# A minibinder against an ArnR1-like winged helix protein

The starting design was an 82-residue helical minibinder, set against an ArnR1-like winged helix-turn-helix domain-containing protein from a Candidatus Woesearchaeota archaeon.

Target sequence: MKQRRSREEVIHDMLFAIQQKGGAIKPTHLLYKANLSHDALQRYLEDLIKAGLVAEEKVKGGRKNFVLQESGYHFLEQYKKFKEFSDAFGI

Starting design: MSEEIKKRLIEFIEILIELAQFFSPDDFKNQAKLLRKLFFRKGIVTEEEVKIFFNYLDGKFEDSPKSKKKILKFILKLVEKQ

Backbone model:
């Protein structure tokens, strides 16, 4: 009923999952780690790629990975500060 | 307000300016309402200043990255004036 993640929280969780895998992740692993439906994952990925936070990378065997971009690392850094300030101000 | 608290609040608003485009309309409005409450609690703005600037959010806010940043930059100037 409650505990639905905000949009920015979902974005954080997706980017954080990529970072935790060393900056690149398989689509099936990201789906699991982000705790999203397949359709929701696709919509978020389109937005993140368009915004330049994530890129697709072709790997051997015709598979693709999602790769965290410099702006994606920056987002994670700024989001961490946002949460720290929110906690400090009680908001 | 102490200069320490003012500096930290400026930093917080600057971070919000960078992140604003990633917030949903509802989440942005909620964040702005929390800032209004904080400003009032800390004595940063008069009741009239709060009404003028945050009532825009309640009535005529356009959901775009540009509008969100404009509102936050205006709020930042209110803090800097303190």
């Amino acid at each position: 009923m409650k505990q639905r993640r905000s949009r920015e929280e979902v974005i954080h969780d997706m980017l954080f999952a990529i970072q935790q895998k060393g900056g690149a992740i398989k689509p099936t692993h990201l789906l699991y780690k982000a705790n999203l439906s397949h359709d929701a994952l696709q919509r978020y990925l389109e937005d993140l790629i368009k915004a330049g936070l994530v890129a697709e990378e072709k790997v051997k065997g015709g598979r693709k990975n999602f790769v965290l971009q410099e702006s994606g690392y920056h987002f994670l850094e700024q989001y961490k500060k946002f949460k720290e300030f929110s906690d400090a101000f009680g908001i | 307000m102490s200069e320490e608290i003012k500096k930290r609040l400026i930093e917080f608003i600057e971070i919000l300016i960078e992140l604003a485009q990633f917030f949903s309309p509802d989440d942005f409005k909620n964040q702005a309402k929390l800032l209004r409450k904080l400003f009032f609690r800390k004595g940063i703005v008069t009741e009239e200043e709060v009404k003028i600037f945050f009532n825009y959010l309640d009535g005529k806010f356009e959901d775009s990255p540009k509008s969100k940043k404009k509102i936050l930059k205006f709020i930042l100037k209110l803090v800097e004036k303190q």

The binder's helix 1 lay along a target helix bearing F75, F82, F85 and F89. The following loop reached the target's R7 and E8, and helix 2 extended to its I91. Below, residues belong to the binder unless assigned to the target. All structures and binding changes came from computer prediction, not laboratory measurement.

## Helix 1 and the adjoining loop

What I5→M, F12→Y and F23→Y did to predicted binding, relative to the starting design, was reduce it. In helix 1, M5 reached target F89 and Y12 added a hydrogen bond to target S86. In the loop, however, Y23 lost contact with target F82, which may have outweighed those additions.

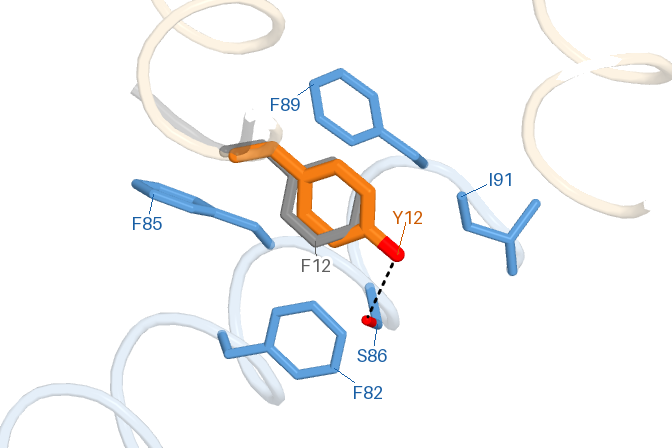
F12→Y among target F82, F85, S86, F89 and I91, with the old side chain gray, the new one orange and the target blue. These views use one predicted model apiece and draw its polar contacts as dashes; some don't hold up in repeat predictions, and the text doesn't count them.

For L9→I, E18→R and R41→L, the prediction was severe impairment, with no reliable bound arrangement. L9 had touched target F89, E18 had hydrogen-bonded to target H74 and Q78, and helix 2's R41 to target F89's backbone. No single swap could be blamed.

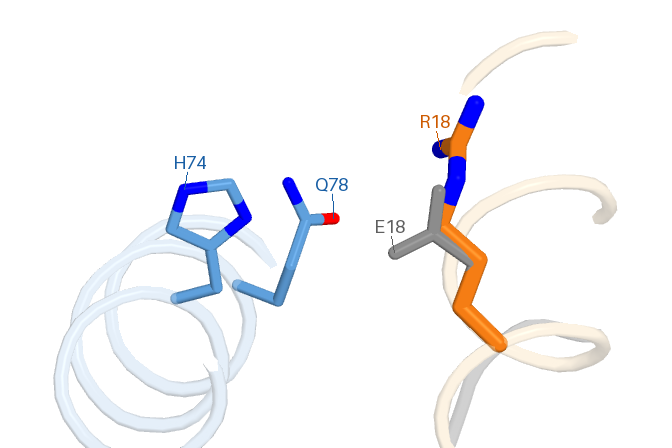
E18→R beside target H74 and Q78.

Consider E18→L alone, which worsened modelled binding. Leucine still rested against target Q78 but could not hydrogen-bond to it or to target H74. This part of helix 1 apparently needed a polar side chain.

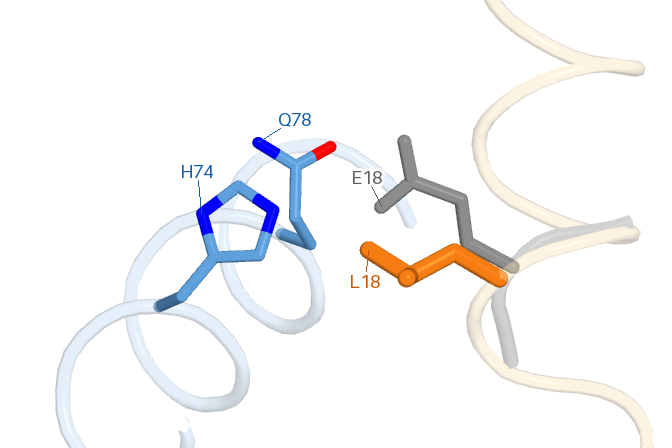
E18→L with target H74 and Q78.

With L19→A and Q31→M introduced, predicted affinity fell sharply, and the binder's placement became uncertain. L19 had nestled among target F75, Q78 and F82, while helix 2's Q31 touched that same F82. Alanine may have left a cavity, though the swaps were not separated.

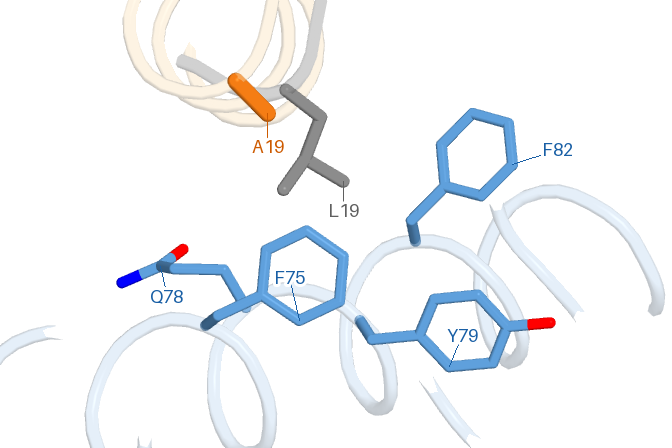
L19→A near target F75, Q78, Y79 and F82.

After L9→F and F23→L, the binder showed a large loss in computed affinity. Despite its size, F9 made no lasting contact, and L23 no longer reached target F82. F12 also lost target F89, and E18 and L19 loosened from target Q78, suggesting a wider disturbance.

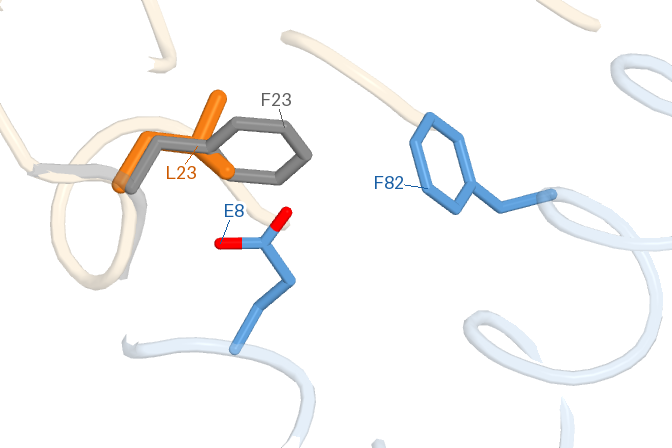
F23→L with target E8 and F82.

The variant carrying R8→K, F12→Y and E18→Q did essentially nothing to predicted binding. K8 only grazed target F85, Y12 kept phenylalanine's hydrophobic neighbours, and Q18 still hydrogen-bonded to target H74, though not Q78. In this combination, neither tyrosine at 12 nor a neutral amide at 18 carried an evident cost.

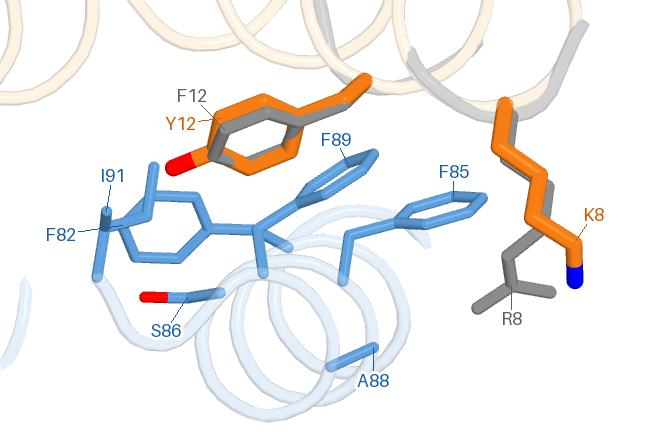
F12→Y and R8→K near target F82, F85, S86, A88, F89 and I91.

## The central helix face and its flanks

For I15→V, the prediction was improvement. Valine, in the middle of helix 1, kept target Q78, K81 and F82 but gave up target F85. The contacts alone did not explain the gain, though a smaller hydrophobic group may have let the helices settle together. This became the best design so far.

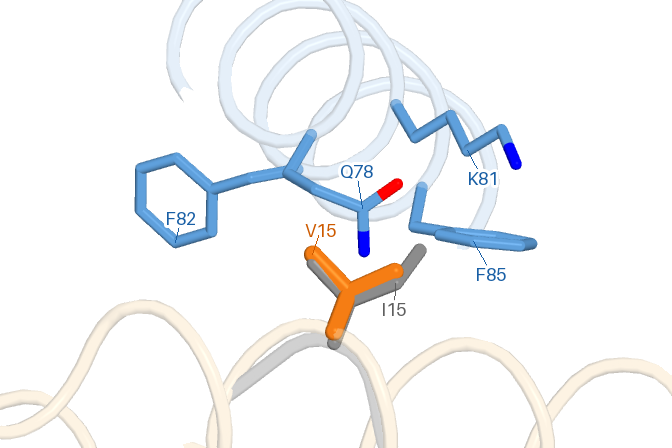
I15→V among target Q78, K81, F82 and F85.

Next came S24→G, D27→R and R41→I, which greatly worsened modelled binding and left no dependable complex. Arginine at 27, in helix 2, might have relieved repulsion from target E8, but would also have been near target R7. Glycine may have loosened the loop, and isoleucine could not replace R41's hydrogen bond. The cause remained unresolved.

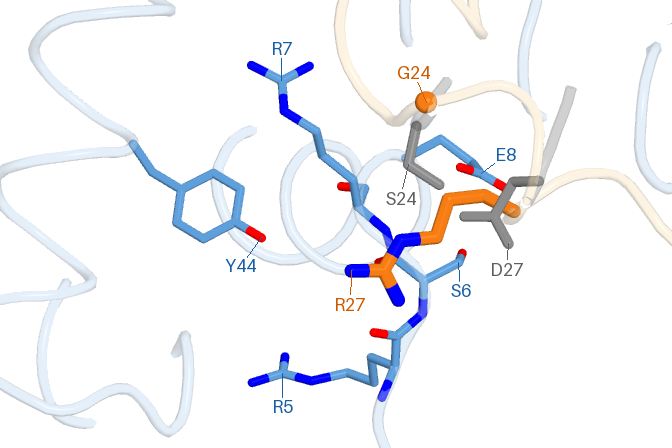
D27→R and S24→G, laid onto the earlier design's pose, near target R5, S6, R7, E8 and Y44.

With F23→Y introduced alone, predicted affinity fell steeply, and the binder could not be placed reliably. F23 had lain against target E8 and F82. Tyrosine adds only a hydroxyl, so this site probably lacked room or a suitable partner for it.

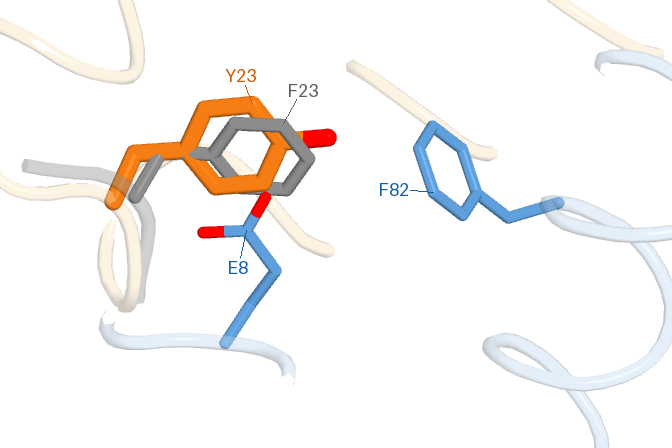
F23→Y beside target E8 and F82.

After E11→F, F12→L and L19→T, the binder showed a large loss in expected affinity and no credible docking. E11 had touched target F85, and the other two positions flanked target F82. Shrinking both hydrophobic residues plausibly hollowed out the interface.

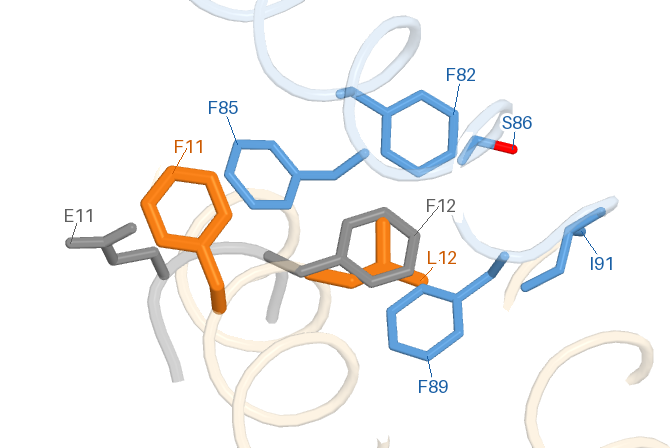
F12→L and E11→F near target F82, F85, S86, F89 and I91.

What L9→I, E18→D and L35→V did to predicted binding was reduce it greatly. I9 retained target F89, and helix 2's position 35 merely brushed target I91, as before. The shorter D18 hydrogen-bonded to target Q78 but missed H74. That may have mattered, as may the poorer helix-forming tendency of all three replacements.

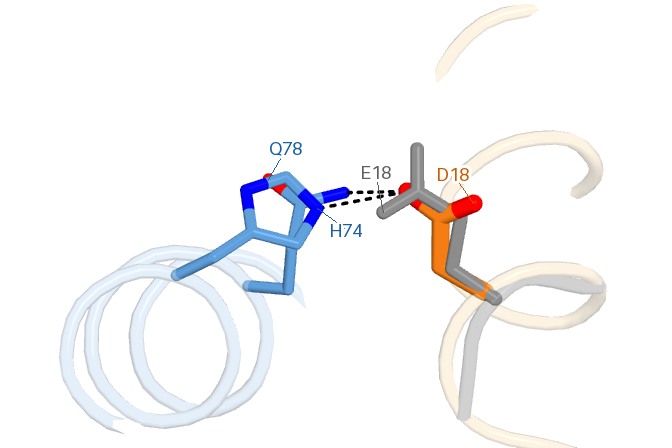
E18→D with target H74 and Q78.

For F12→M and F22→Q, the forecast was severe impairment, without a trustworthy bound structure. F22, at the end of helix 1, had fitted against target I11, L53 and F75, a hydrophobic patch that glutamine would suit poorly. Methionine also removed the ring at 12, so either swap could have been responsible.

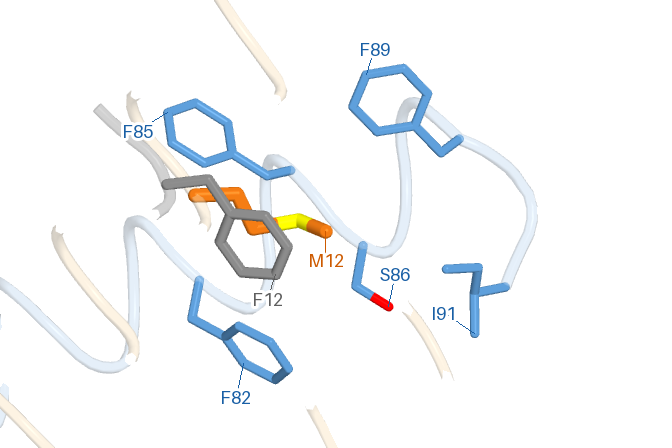
F12→M among target F82, F85, S86, F89 and I91.

## Helix 2 and the surrounding positions

Consider R8→A, L34→K and F74→Y, which improved modelled binding. Position 8 only skimmed the target before and after, and position 74, in helix 4, made no lasting contact. In helix 2, K34 kept leucine's contact with target I91 and added a hydrogen bond to its backbone, a plausible but unisolated benefit. E18 lost its bond to target Q78. All three swaps were carried forward.

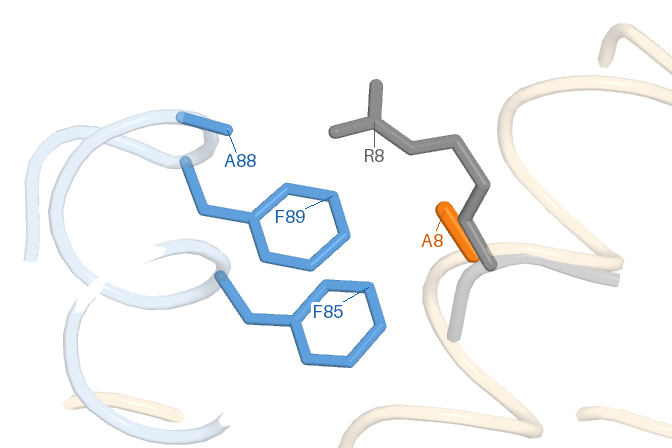
R8→A near target F85, A88 and F89.

With I5→T and Q31→L introduced, predicted affinity held steady, and the swaps were not retained. T5 lightly brushed target F89, while L31 lost glutamine's contact with target F82. That contact seemed dispensable, unless a new one between S24 and target R7 compensated.

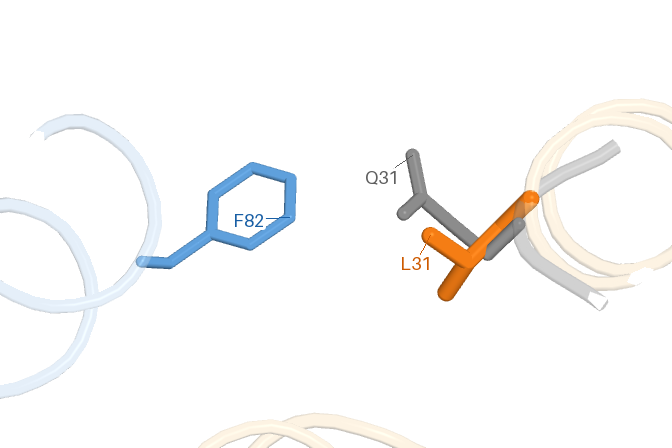
Q31→L beside target F82.

After L16→M and L38→A, the binder showed a large drop in computed affinity. M16, in helix 1, still met target F82. A38, in helix 2, kept target I91 but lost F89, which also slipped away from F12. Leucine at 38 may have helped enclose that target ring.

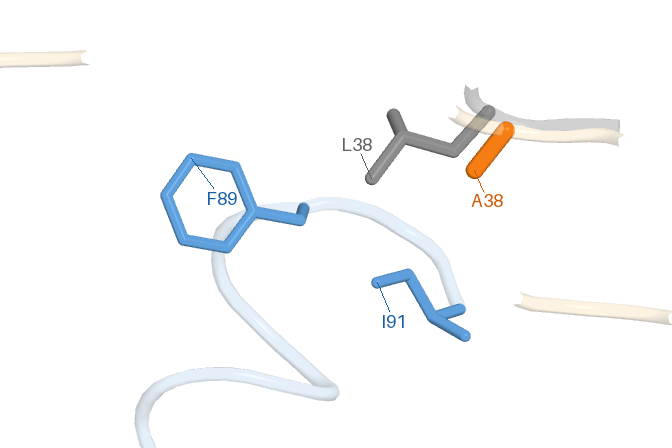
L38→A with target F89 and I91.

What L19→G did to predicted binding was reduce it drastically, leaving no well-defined complex. Glycine removed the side chain facing target F75, Q78 and F82, and probably weakened helix 1. As a lone swap, it supported the suspicion raised by alanine and threonine here.

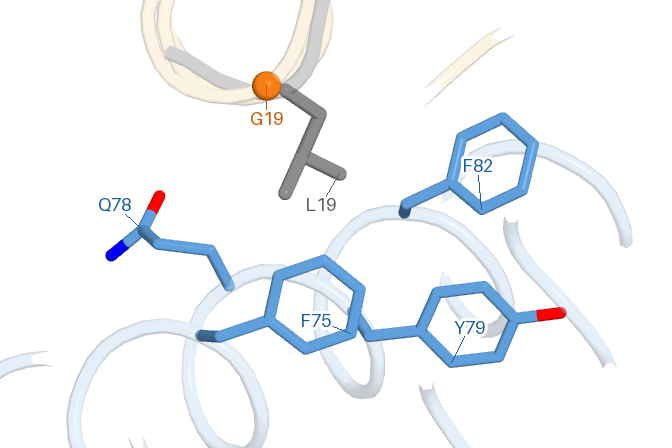
L19→G, laid onto the earlier design's pose, near target F75, Q78, Y79 and F82.

For F12→Y, E18→T and D27→N, the prediction was severe impairment. Y12 preserved its contacts, and N27 traded like-charge proximity for a hydrogen bond to target E8. T18, however, lost the bond to target H74. Since tyrosine had been tolerated once, position 18 was a likelier, though unproven, cause.

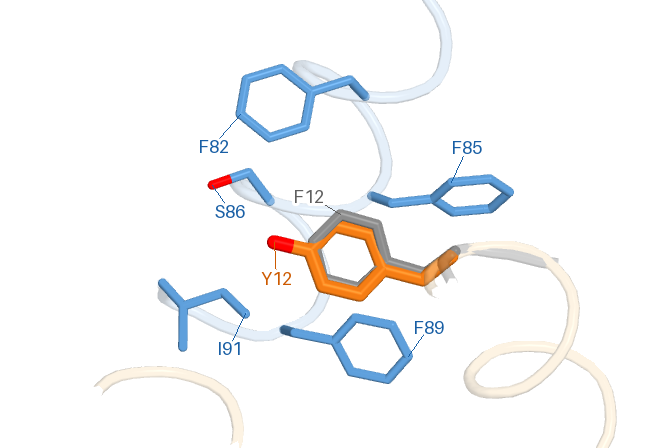
F12→Y surrounded by target F82, F85, S86, F89 and I91.

Then came R36→A and I52→K, which improved modelled binding and were kept. Neither position, in helices 2 and 3 respectively, touched the target consistently before or after. The contacts offered no explanation, although an effect on the binder's own fold was possible.

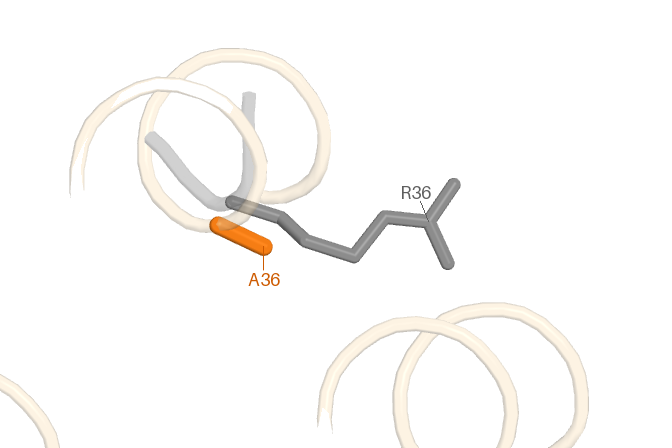
R36→A, with no target residue close enough to be drawn.

## What the predictions favor

The best design overall carried R8→A, I15→V, L34→K, R36→A, I52→K and F74→Y. Its predicted binding was far better than the starting design's, and its interface was modelled with confidence.

Final design: MSEEIKKALIEFIEVLIELAQFFSPDDFKNQAKKLAKLFFRKGIVTEEEVKKFFNYLDGKFEDSPKSKKKILKYILKLVEKQ

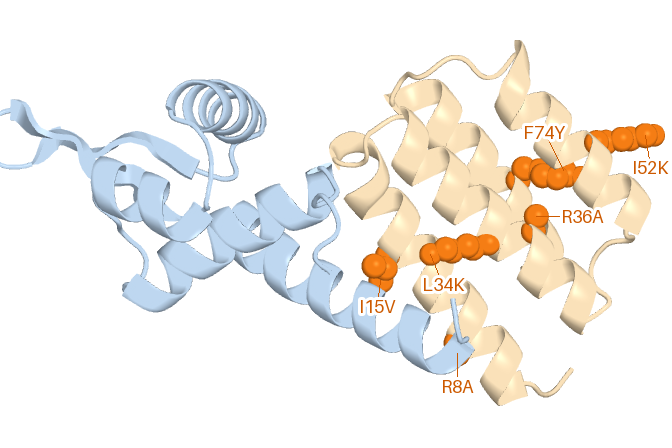
The final complex, with the target pale blue, the binder pale orange and side chains that differ from the start as orange spheres.

The predictions favored a continuous hydrophobic surface over the target's phenylalanines. Single swaps gave the firmest guidance: leucine at 19 against target F75 and F82, phenylalanine at 23 against target E8 and F82, and valine over isoleucine at 15. At 18, they favored a polar side chain long enough to hydrogen-bond to target H74, namely glutamate or possibly glutamine.

Grouped swaps suggested, less securely, an aromatic ring at 12, phenylalanine at 22 for target I11, L53 and F75, leucines at 9 and 38 for target F89, and lysine at 34 for target I91. The changes to avoid were shrinking the hydrophobic residues at 12, 19 or 38, adding a hydroxyl at 23, and making 18 short or nonpolar.